Student: The target is a peroxiredoxin family protein.

Its sequence is: MTGYAIVLASEELERVQAVSMIASVASMSDTPVELFVTMNGLNAFEREAVENMDFEGGRVARAMMEAEDVDVPLFTEQLEQARQIGPLNVYGCELAMDLLGTEMDDYVEGVFDDVLGVSGFLNRAQDKQVIFV

The starting nanobody is: QVQLVESGGGLVQAGGSLRLSCAASGSDFSSLPMGWYRQAPGKQRDFLAVIFTGGRTRYADSVKGRFTISRDNAKNTAYLQMNSLKVEDTAVYYCAAYDLGPGFKTYWGQGTQVTVSS

Backbone model:
């Protein structure tokens, strides 16, 4: 086992943020992470959703969006930094993007490395612990 | 809570070398991954190198082979050895400390100017 393979299929901000925190701590501790964003998880990464802070979520998500004095970087900032520094790769799911009718330009810059299908992700996950969110 | 002070910048001719230092205070230095960045006028701050707490290093492709990051935990100091300098390396250089605790804060120094003349 040489790291984590994370499937992010949920759009709720608290889930996306939790995945971002795990991926960031792991990769910035020099532990390899493969992050695969699929299905509704992609919705949280849309350019307009991030620009407008327009996220689904429950109580924790609302606390994050309304807090003025909590200095917690948003998942986009965390992932962008972790990708530069540590061994983190972030992929969008090809099939999910086809189903949504989206292209990479519809998503925030600086977060995604590339687009993969499920088989490509599974090849990268073979030697890793899998986390599904 | 972490304070970082860079030093060692200056004017150097192309092909020359400089060693930058980053003195840290206010936290347990040995528990922090340390990094170096640079920013040229009108450009974004670019990542250069990181040294993890276990000693492994990673480098941006643009400086790989020319720059070496290191740390001395006894002195609470990180270093960037820059060799074979090019005019394109002219920038303000910043060190960073990554606090992976609550808040996920990156701490920055004030920066030190490096100017490479041809």
């Amino acid at each position: 086992m040489t790291g984590y393979a994370i499937v992010l299929a949920s759009e709720e901000l608290e889930r996306v943020q939790a995945v971002s925190m795990i991926a960031s701590v792991a990769s910035m501790s020099d532990t390899p992470v493969e992050l695969f964003v699929t299905m509704n998880g992609l919705n949280a990464f849309e350019r307009e959703a991030v620009e407008n802070m327009d996220f689904e979520g429950g109580r924790v998500a609302r606390a994050m969006m309304e807090a003025e004095d909590v200095d917690v970087p948003l998942f986009t900032e965390q992932l962008e930094q972790a990708r530069q520094i540590g061994p983190l790769n972030v992929y969008g799911c090809e099939l999910a993007m086809d189903l949504l009718g989206t292209e990479m330009d519809d998503y925030v810059e600086g977060v995604f490395d590339d687009v993969l299908g499920v088989s490509g992700f599974l090849n990268r996950a073979q030697d890793k612990q899998v986390i599904f969110v | 809570q972490v304070q970082l002070v860079e030093s060692g910048g200056g004017l150097v001719q192309a092909g020359g070398s400089l060693r930058l230092s980053c003195a840290a205070s206010g936290s347990d230095f040995s528990s922090l991954p340390m990094g170096w960045y640079r920013q040229a006028p009108g450009k974004q701050r670019d990542f250069l190198a990181v040294i993890f707490t276990g000693g492994r290093t990673r480098y941006a492709d643009s400086v790989k082979g020319r720059f070496t990051i290191s740390r001395d935990n006894a002195k609470n100091t990180a270093y960037l050895q820059m060799n074979s300098l090019k005019v394109e390396d002219t920038a303000v250089y910043y060190c960073a400390a990554y606090d992976l605790g609550p808040g996920f804060k990156t701490y920055w120094g004030q920066g030190t100017q490096v100017t490479v003349s041809s």

Tutor: Every structure and binding outcome here comes from prediction, not measurement.

Student: Does changing the binder's Gly101 to Ser tend to improve or spoil binding?

Tutor: It tends to improve predicted binding, so Ser101 is carried forward. Neither residue makes a lasting target contact from this CDR3 position, so the contacts don't explain the gain.

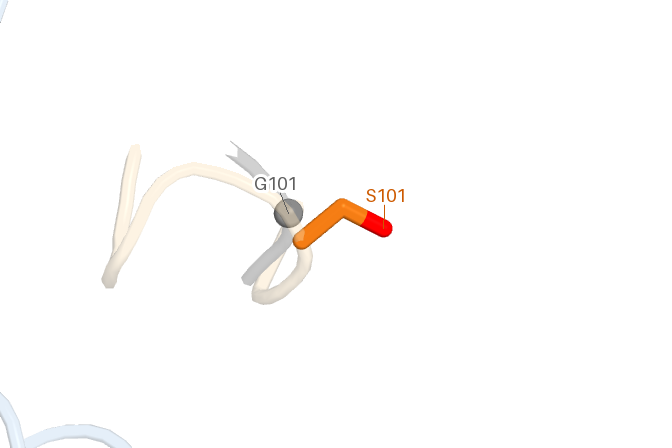
Gly101 to Ser, with the old residue gray and the new orange; target residues, blue in close-ups, are too distant to appear. Dashes in these pictures mark polar contacts in a single prediction; only those that persist from model to model count as bonds in the text.

Student: In what direction, if any, would Pro33 to Glu move binding?

Tutor: Sharply downward in the prediction, compared with the best design so far, so Pro33 stays. This CDR1 proline only grazes the target's Met28, whereas glutamate presses against it. A charge probably sits poorly beside that greasy side chain.

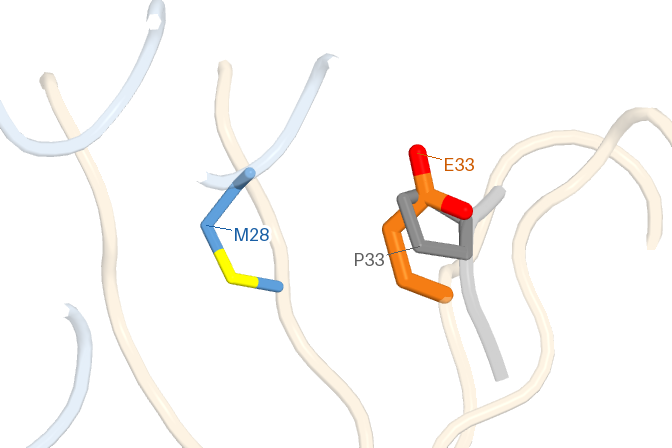
Pro33 to Glu, beside the target's Met28.

Student: True or false: Phe52 to Glu with Arg58 to Gln would impair recognition.

Tutor: True, predicted recognition suffers badly, and neither is kept. In CDR2, Phe52 lies against the target's Met28 and Asp30, while Arg58 hydrogen-bonds to the target's Ile85 backbone and touches its Gly86. The variant cannot be placed reliably, so its contacts are unknown and neither substitution can be singled out.

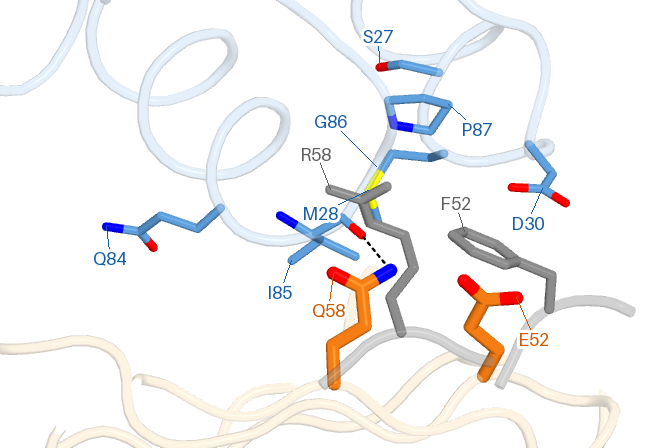
Phe52 to Glu and Arg58 to Gln, with target residues including Met28, Asp30, Ile85 and Gly86.

Student: Does Pro102 to Leu with Gly103 to Phe help or harm binding?

Tutor: It helps predicted binding, and both join the best design so far. In CDR3, Leu102 brushes the target's Met21, where proline had no lasting contact. Gly103 made a backbone hydrogen bond to the target's Gln78; Phe103 instead rests on its Val72 and Pro73. The binder's Leu100 also reaches target Ser29, while Thr106 loses its hydrogen bond to target Gln81. Added nonpolar contact may outweigh the lost bonds, but the credit belongs to the pair.

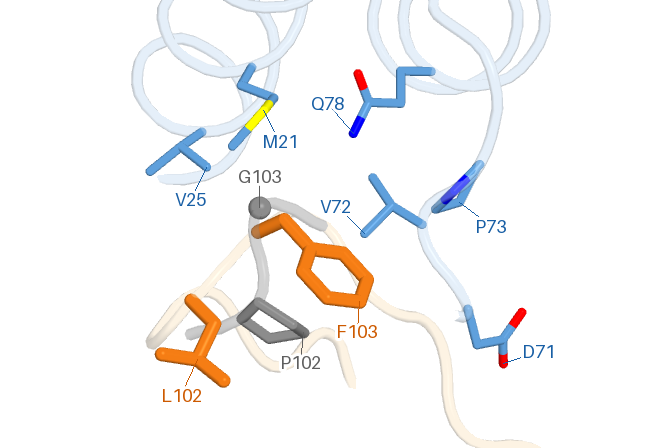
Pro102 to Leu and Gly103 to Phe, near the target's Met21, Val72, Pro73 and Gln78.

Student: Which way, if any, would Tyr98 to Leu with Leu100 to Phe move binding?

Tutor: Far downward, as modelled, so both are dropped. These CDR3 residues share the target's Met28, with Tyr98 also touching its Ile85 and Leu100 its Ser29. No trustworthy arrangement emerges to show what the replacements do.

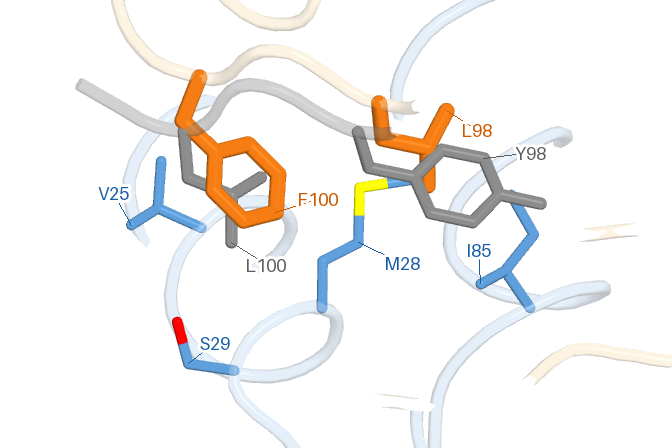
Tyr98 to Leu and Leu100 to Phe, with the target's Val25, Met28, Ser29 and Ile85.

Student: True or false: Arg58 to Pro with Thr106 to Met would impair recognition.

Tutor: True, the computed loss is large, and neither stays. Pro58 cannot donate arginine's hydrogen bond to the target's Ile85 backbone and hardly reaches that residue. In CDR3, Met106 meets target Gln81 more fully than threonine does, but Phe103 leaves target Val72 and Pro73, and Phe104 leaves target Ala82. Either substitution could be responsible.

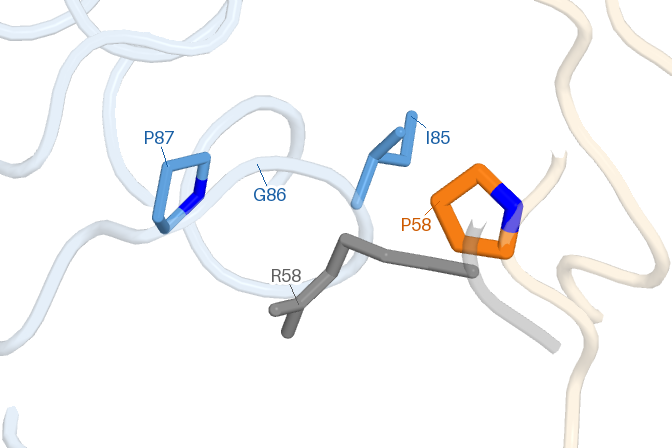
Arg58 to Pro, beside the target's Ile85, Gly86 and Pro87.

Student: Does Phe104 to Ile tend to improve or spoil binding?

Tutor: It improves predicted binding, and Ile104 enters the best design so far. This CDR3 residue keeps phenylalanine's contacts with the target's helical Ser24, Met28, Gln81 and Ala82, adding packing and a backbone hydrogen bond with its Gln78. The binder's Thr106 regains its bond to target Gln81. The smaller, branched side chain may let the loop settle better.

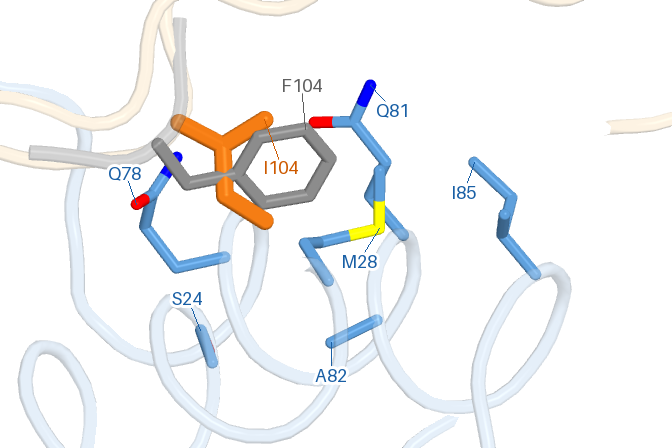
Phe104 to Ile, among the target's Ser24, Met28, Gln78, Gln81 and Ala82.

Student: In what direction would Phe52 to Leu move binding?

Tutor: Steeply downward in the prediction, so Phe52 remains. Leucine still touches the target's Asp30 but misses its Met28, suggesting that the ring's reach matters. The binder's Arg58 gains packing against target Ile85, but framework Phe47 loses it, and Ile104 loses its bond to target Gln78.

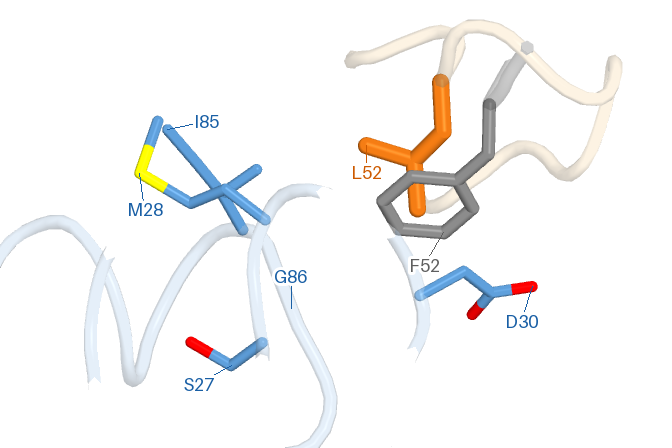
Phe52 to Leu, near the target's Met28, Asp30 and Ile85.

Student: True or false: Leu100 to Phe alone would impair recognition.

Tutor: True, modelled recognition is much poorer, so Leu100 stays. The ring keeps leucine's contact with the target's Met28 and adds its Val25, and the binder's Lys105 forms a salt bridge with target Asp71. However, Ile104 comes away from target Gln78 and Gln81. The extra bulk probably displaces the loop.

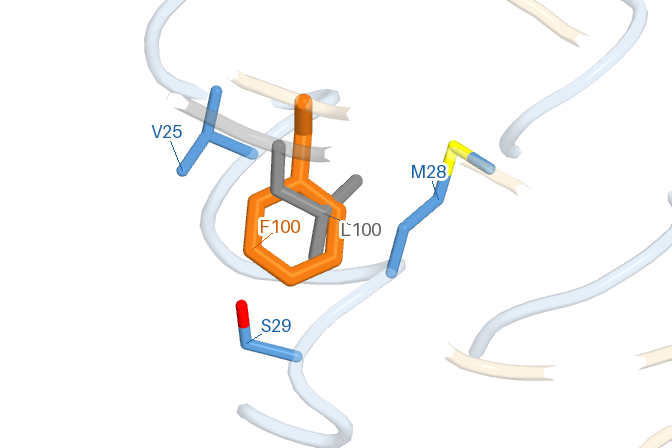
Leu100 to Phe, with the target's Val25, Met28 and Ser29.

Student: Does Phe52 to Tyr with Ile104 to Thr improve or spoil binding?

Tutor: It is predicted to spoil it severely, and neither is kept. Tyr52 retains phenylalanine's contacts, adding target Ser29 and a hydrogen bond to the target's Ile85 backbone. Thr104 hydrogen-bonds to target Gln78 but loses isoleucine's packing there and on target Gln81 and Ala82. Added polarity may suit this surface poorly, though the two effects cannot be separated.

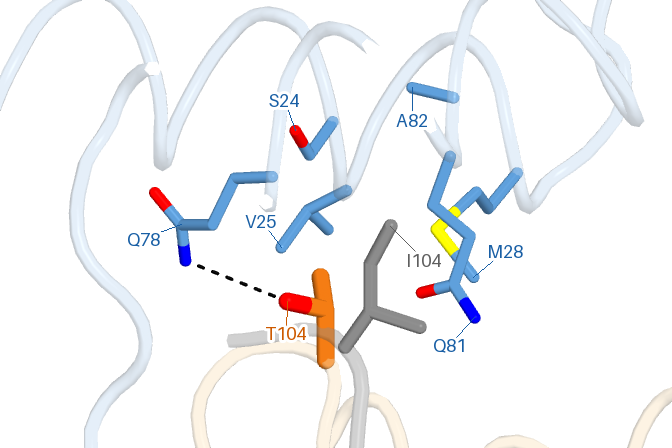
Ile104 to Thr, among the target's Ser24, Val25, Met28, Gln78, Gln81 and Ala82.

Student: Which way would Arg58 to Ile move binding?

Tutor: Downward, as computed, so Arg58 stays. Isoleucine only skims the target's Ile85, giving up the hydrogen bond to its backbone and the contact with target Gly86. That backbone seems to suit a long hydrogen-bond donor.

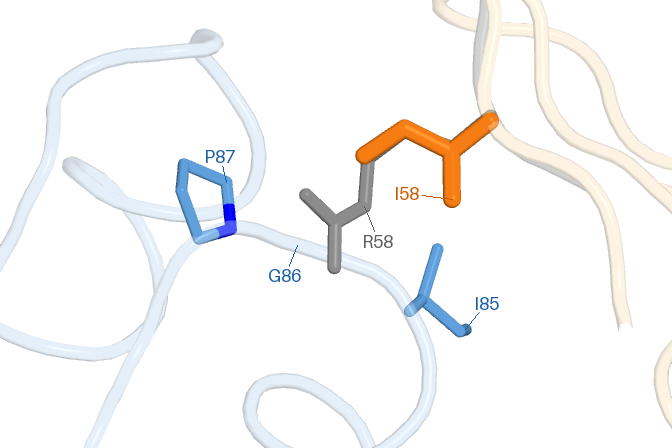
Arg58 to Ile, beside the target's Ile85, Gly86 and Pro87.

Student: True or false: Ile104 to Met would impair recognition.

Tutor: True, by a wide predicted margin, so Ile104 remains. Methionine holds the target's Ser24, Met28 and Gln81 but loses its Gln78 and Ala82, and the binder's Phe103 slips off target Pro73. A flexible chain apparently cannot replace isoleucine's compact shape.

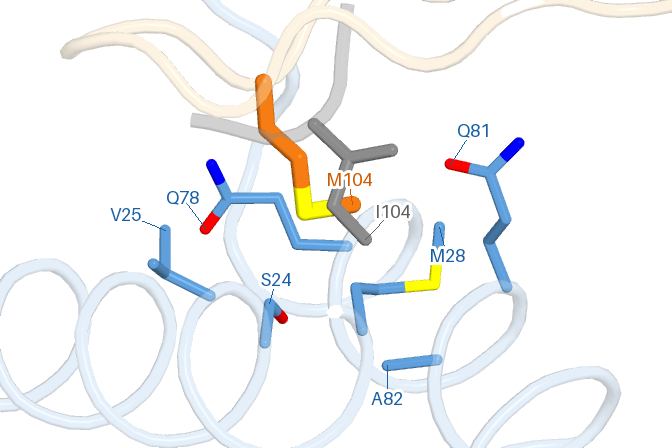
Ile104 to Met, with the target's Ser24, Met28, Gln78, Gln81 and Ala82.

Student: Does Phe52 to Ser tend to help or harm binding?

Tutor: It greatly harms expected binding and is dropped. Serine hydrogen-bonds to the target's Asp30 but gives up the ring's packing there and on target Met28. As with leucine, the binder's Phe47 leaves target Ile85 and Ile104 loses its bond to target Gln78. A small polar group seems a poor trade for the ring.

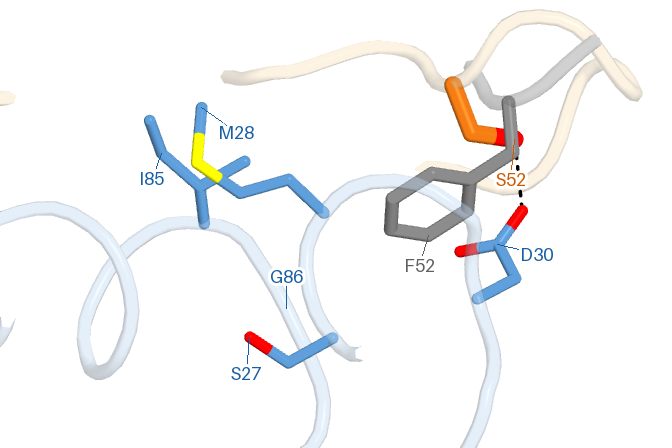
Phe52 to Ser, near the target's Met28, Asp30 and Ile85.

Student: In what direction would Arg58 to Asn with Phe103 to Gly move binding?

Tutor: Downward in the prediction, so neither is adopted. Asn58 preserves the bond to the target's Ile85 backbone but misses its Gly86. Gly103 gives up target Pro73 and merely brushes Met21 and Val25 there, while the binder's Ile104 loses target Gln78 and Gln81. Both substitutions remove packing, so either may contribute.

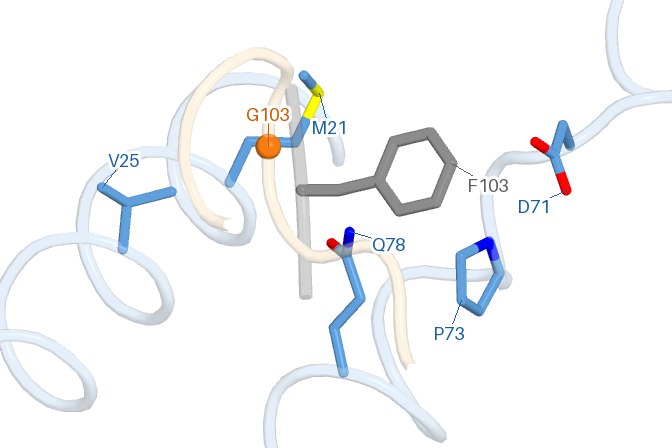
Phe103 to Gly, with the target's Met21, Val25, Pro73 and Gln78.

Student: True or false: Val50 to Leu with Ile104 to Leu would impair recognition.

Tutor: True, computed recognition falls a long way, and both are discarded. In CDR2, Val50 touches the target's Ile85, whereas Leu50 meets its Met28. Leu104 keeps target Ser24 and Met28 but loses Gln78, Gln81 and Ala82. Shape probably matters even among similar nonpolar residues, though this round isolates neither substitution.

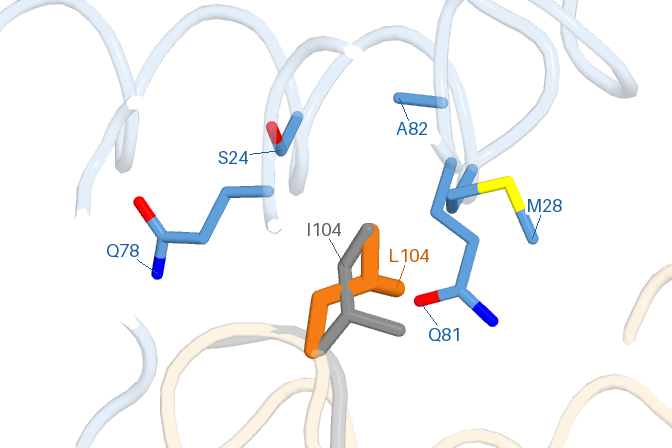
Ile104 to Leu, among the target's Ser24, Met28, Gln78, Gln81 and Ala82.

Student: Does Leu100 to Met improve or spoil binding?

Tutor: It spoils predicted binding badly, so Leu100 stays. Both side chains touch the target's Met28, but with methionine the binder's Ile104 loses target Gln81 and Ala82. As with phenylalanine, the harm may travel along the loop.

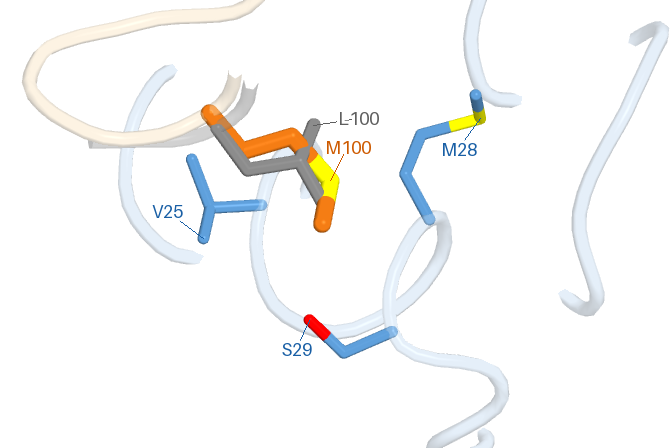
Leu100 to Met, beside the target's Val25, Met28 and Ser29.

Student: Which design is best overall?

Tutor: The one carrying Gly101 to Ser, Pro102 to Leu, Gly103 to Phe and Phe104 to Ile. It is predicted to bind far better than the start, with a confidently modelled interface.

Its sequence is: QVQLVESGGGLVQAGGSLRLSCAASGSDFSSLPMGWYRQAPGKQRDFLAVIFTGGRTRYADSVKGRFTISRDNAKNTAYLQMNSLKVEDTAVYYCAAYDLSLFIKTYWGQGTQVTVSS

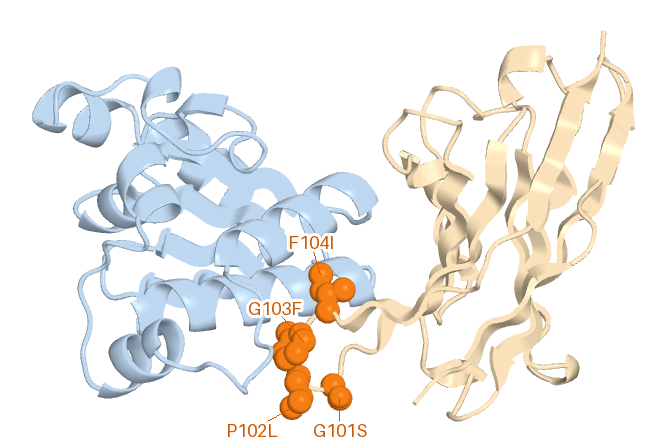
The final complex, with the target pale blue, the binder pale orange and the substituted side chains as orange spheres.

Student: What does this target want from a binder?

Tutor: The predictions favor closely fitted, mostly nonpolar cover for its helical Met28 and Ile85. The binder's Phe52, Tyr98, Leu100 and Ile104 surround the former, and Phe47, Val50 and Tyr98 meet the latter. Single substitutions support phenylalanine at 52, leucine at 100, isoleucine at 104 and arginine at 58, which bonds to the target's backbone.

Around that core, the favored design places Phe103 on target Pro73, Thr106 in a hydrogen bond with target Gln81, and Arg56 in a salt bridge with target Asp30, though none is tested alone.

The predictions disfavor a negative charge at binder position 33, smaller side chains at 52, and longer or bulkier ones at 100 and 104. New polar contacts, such as Lys105 pairing with target Asp71, do not appear to make up for disturbing that fit.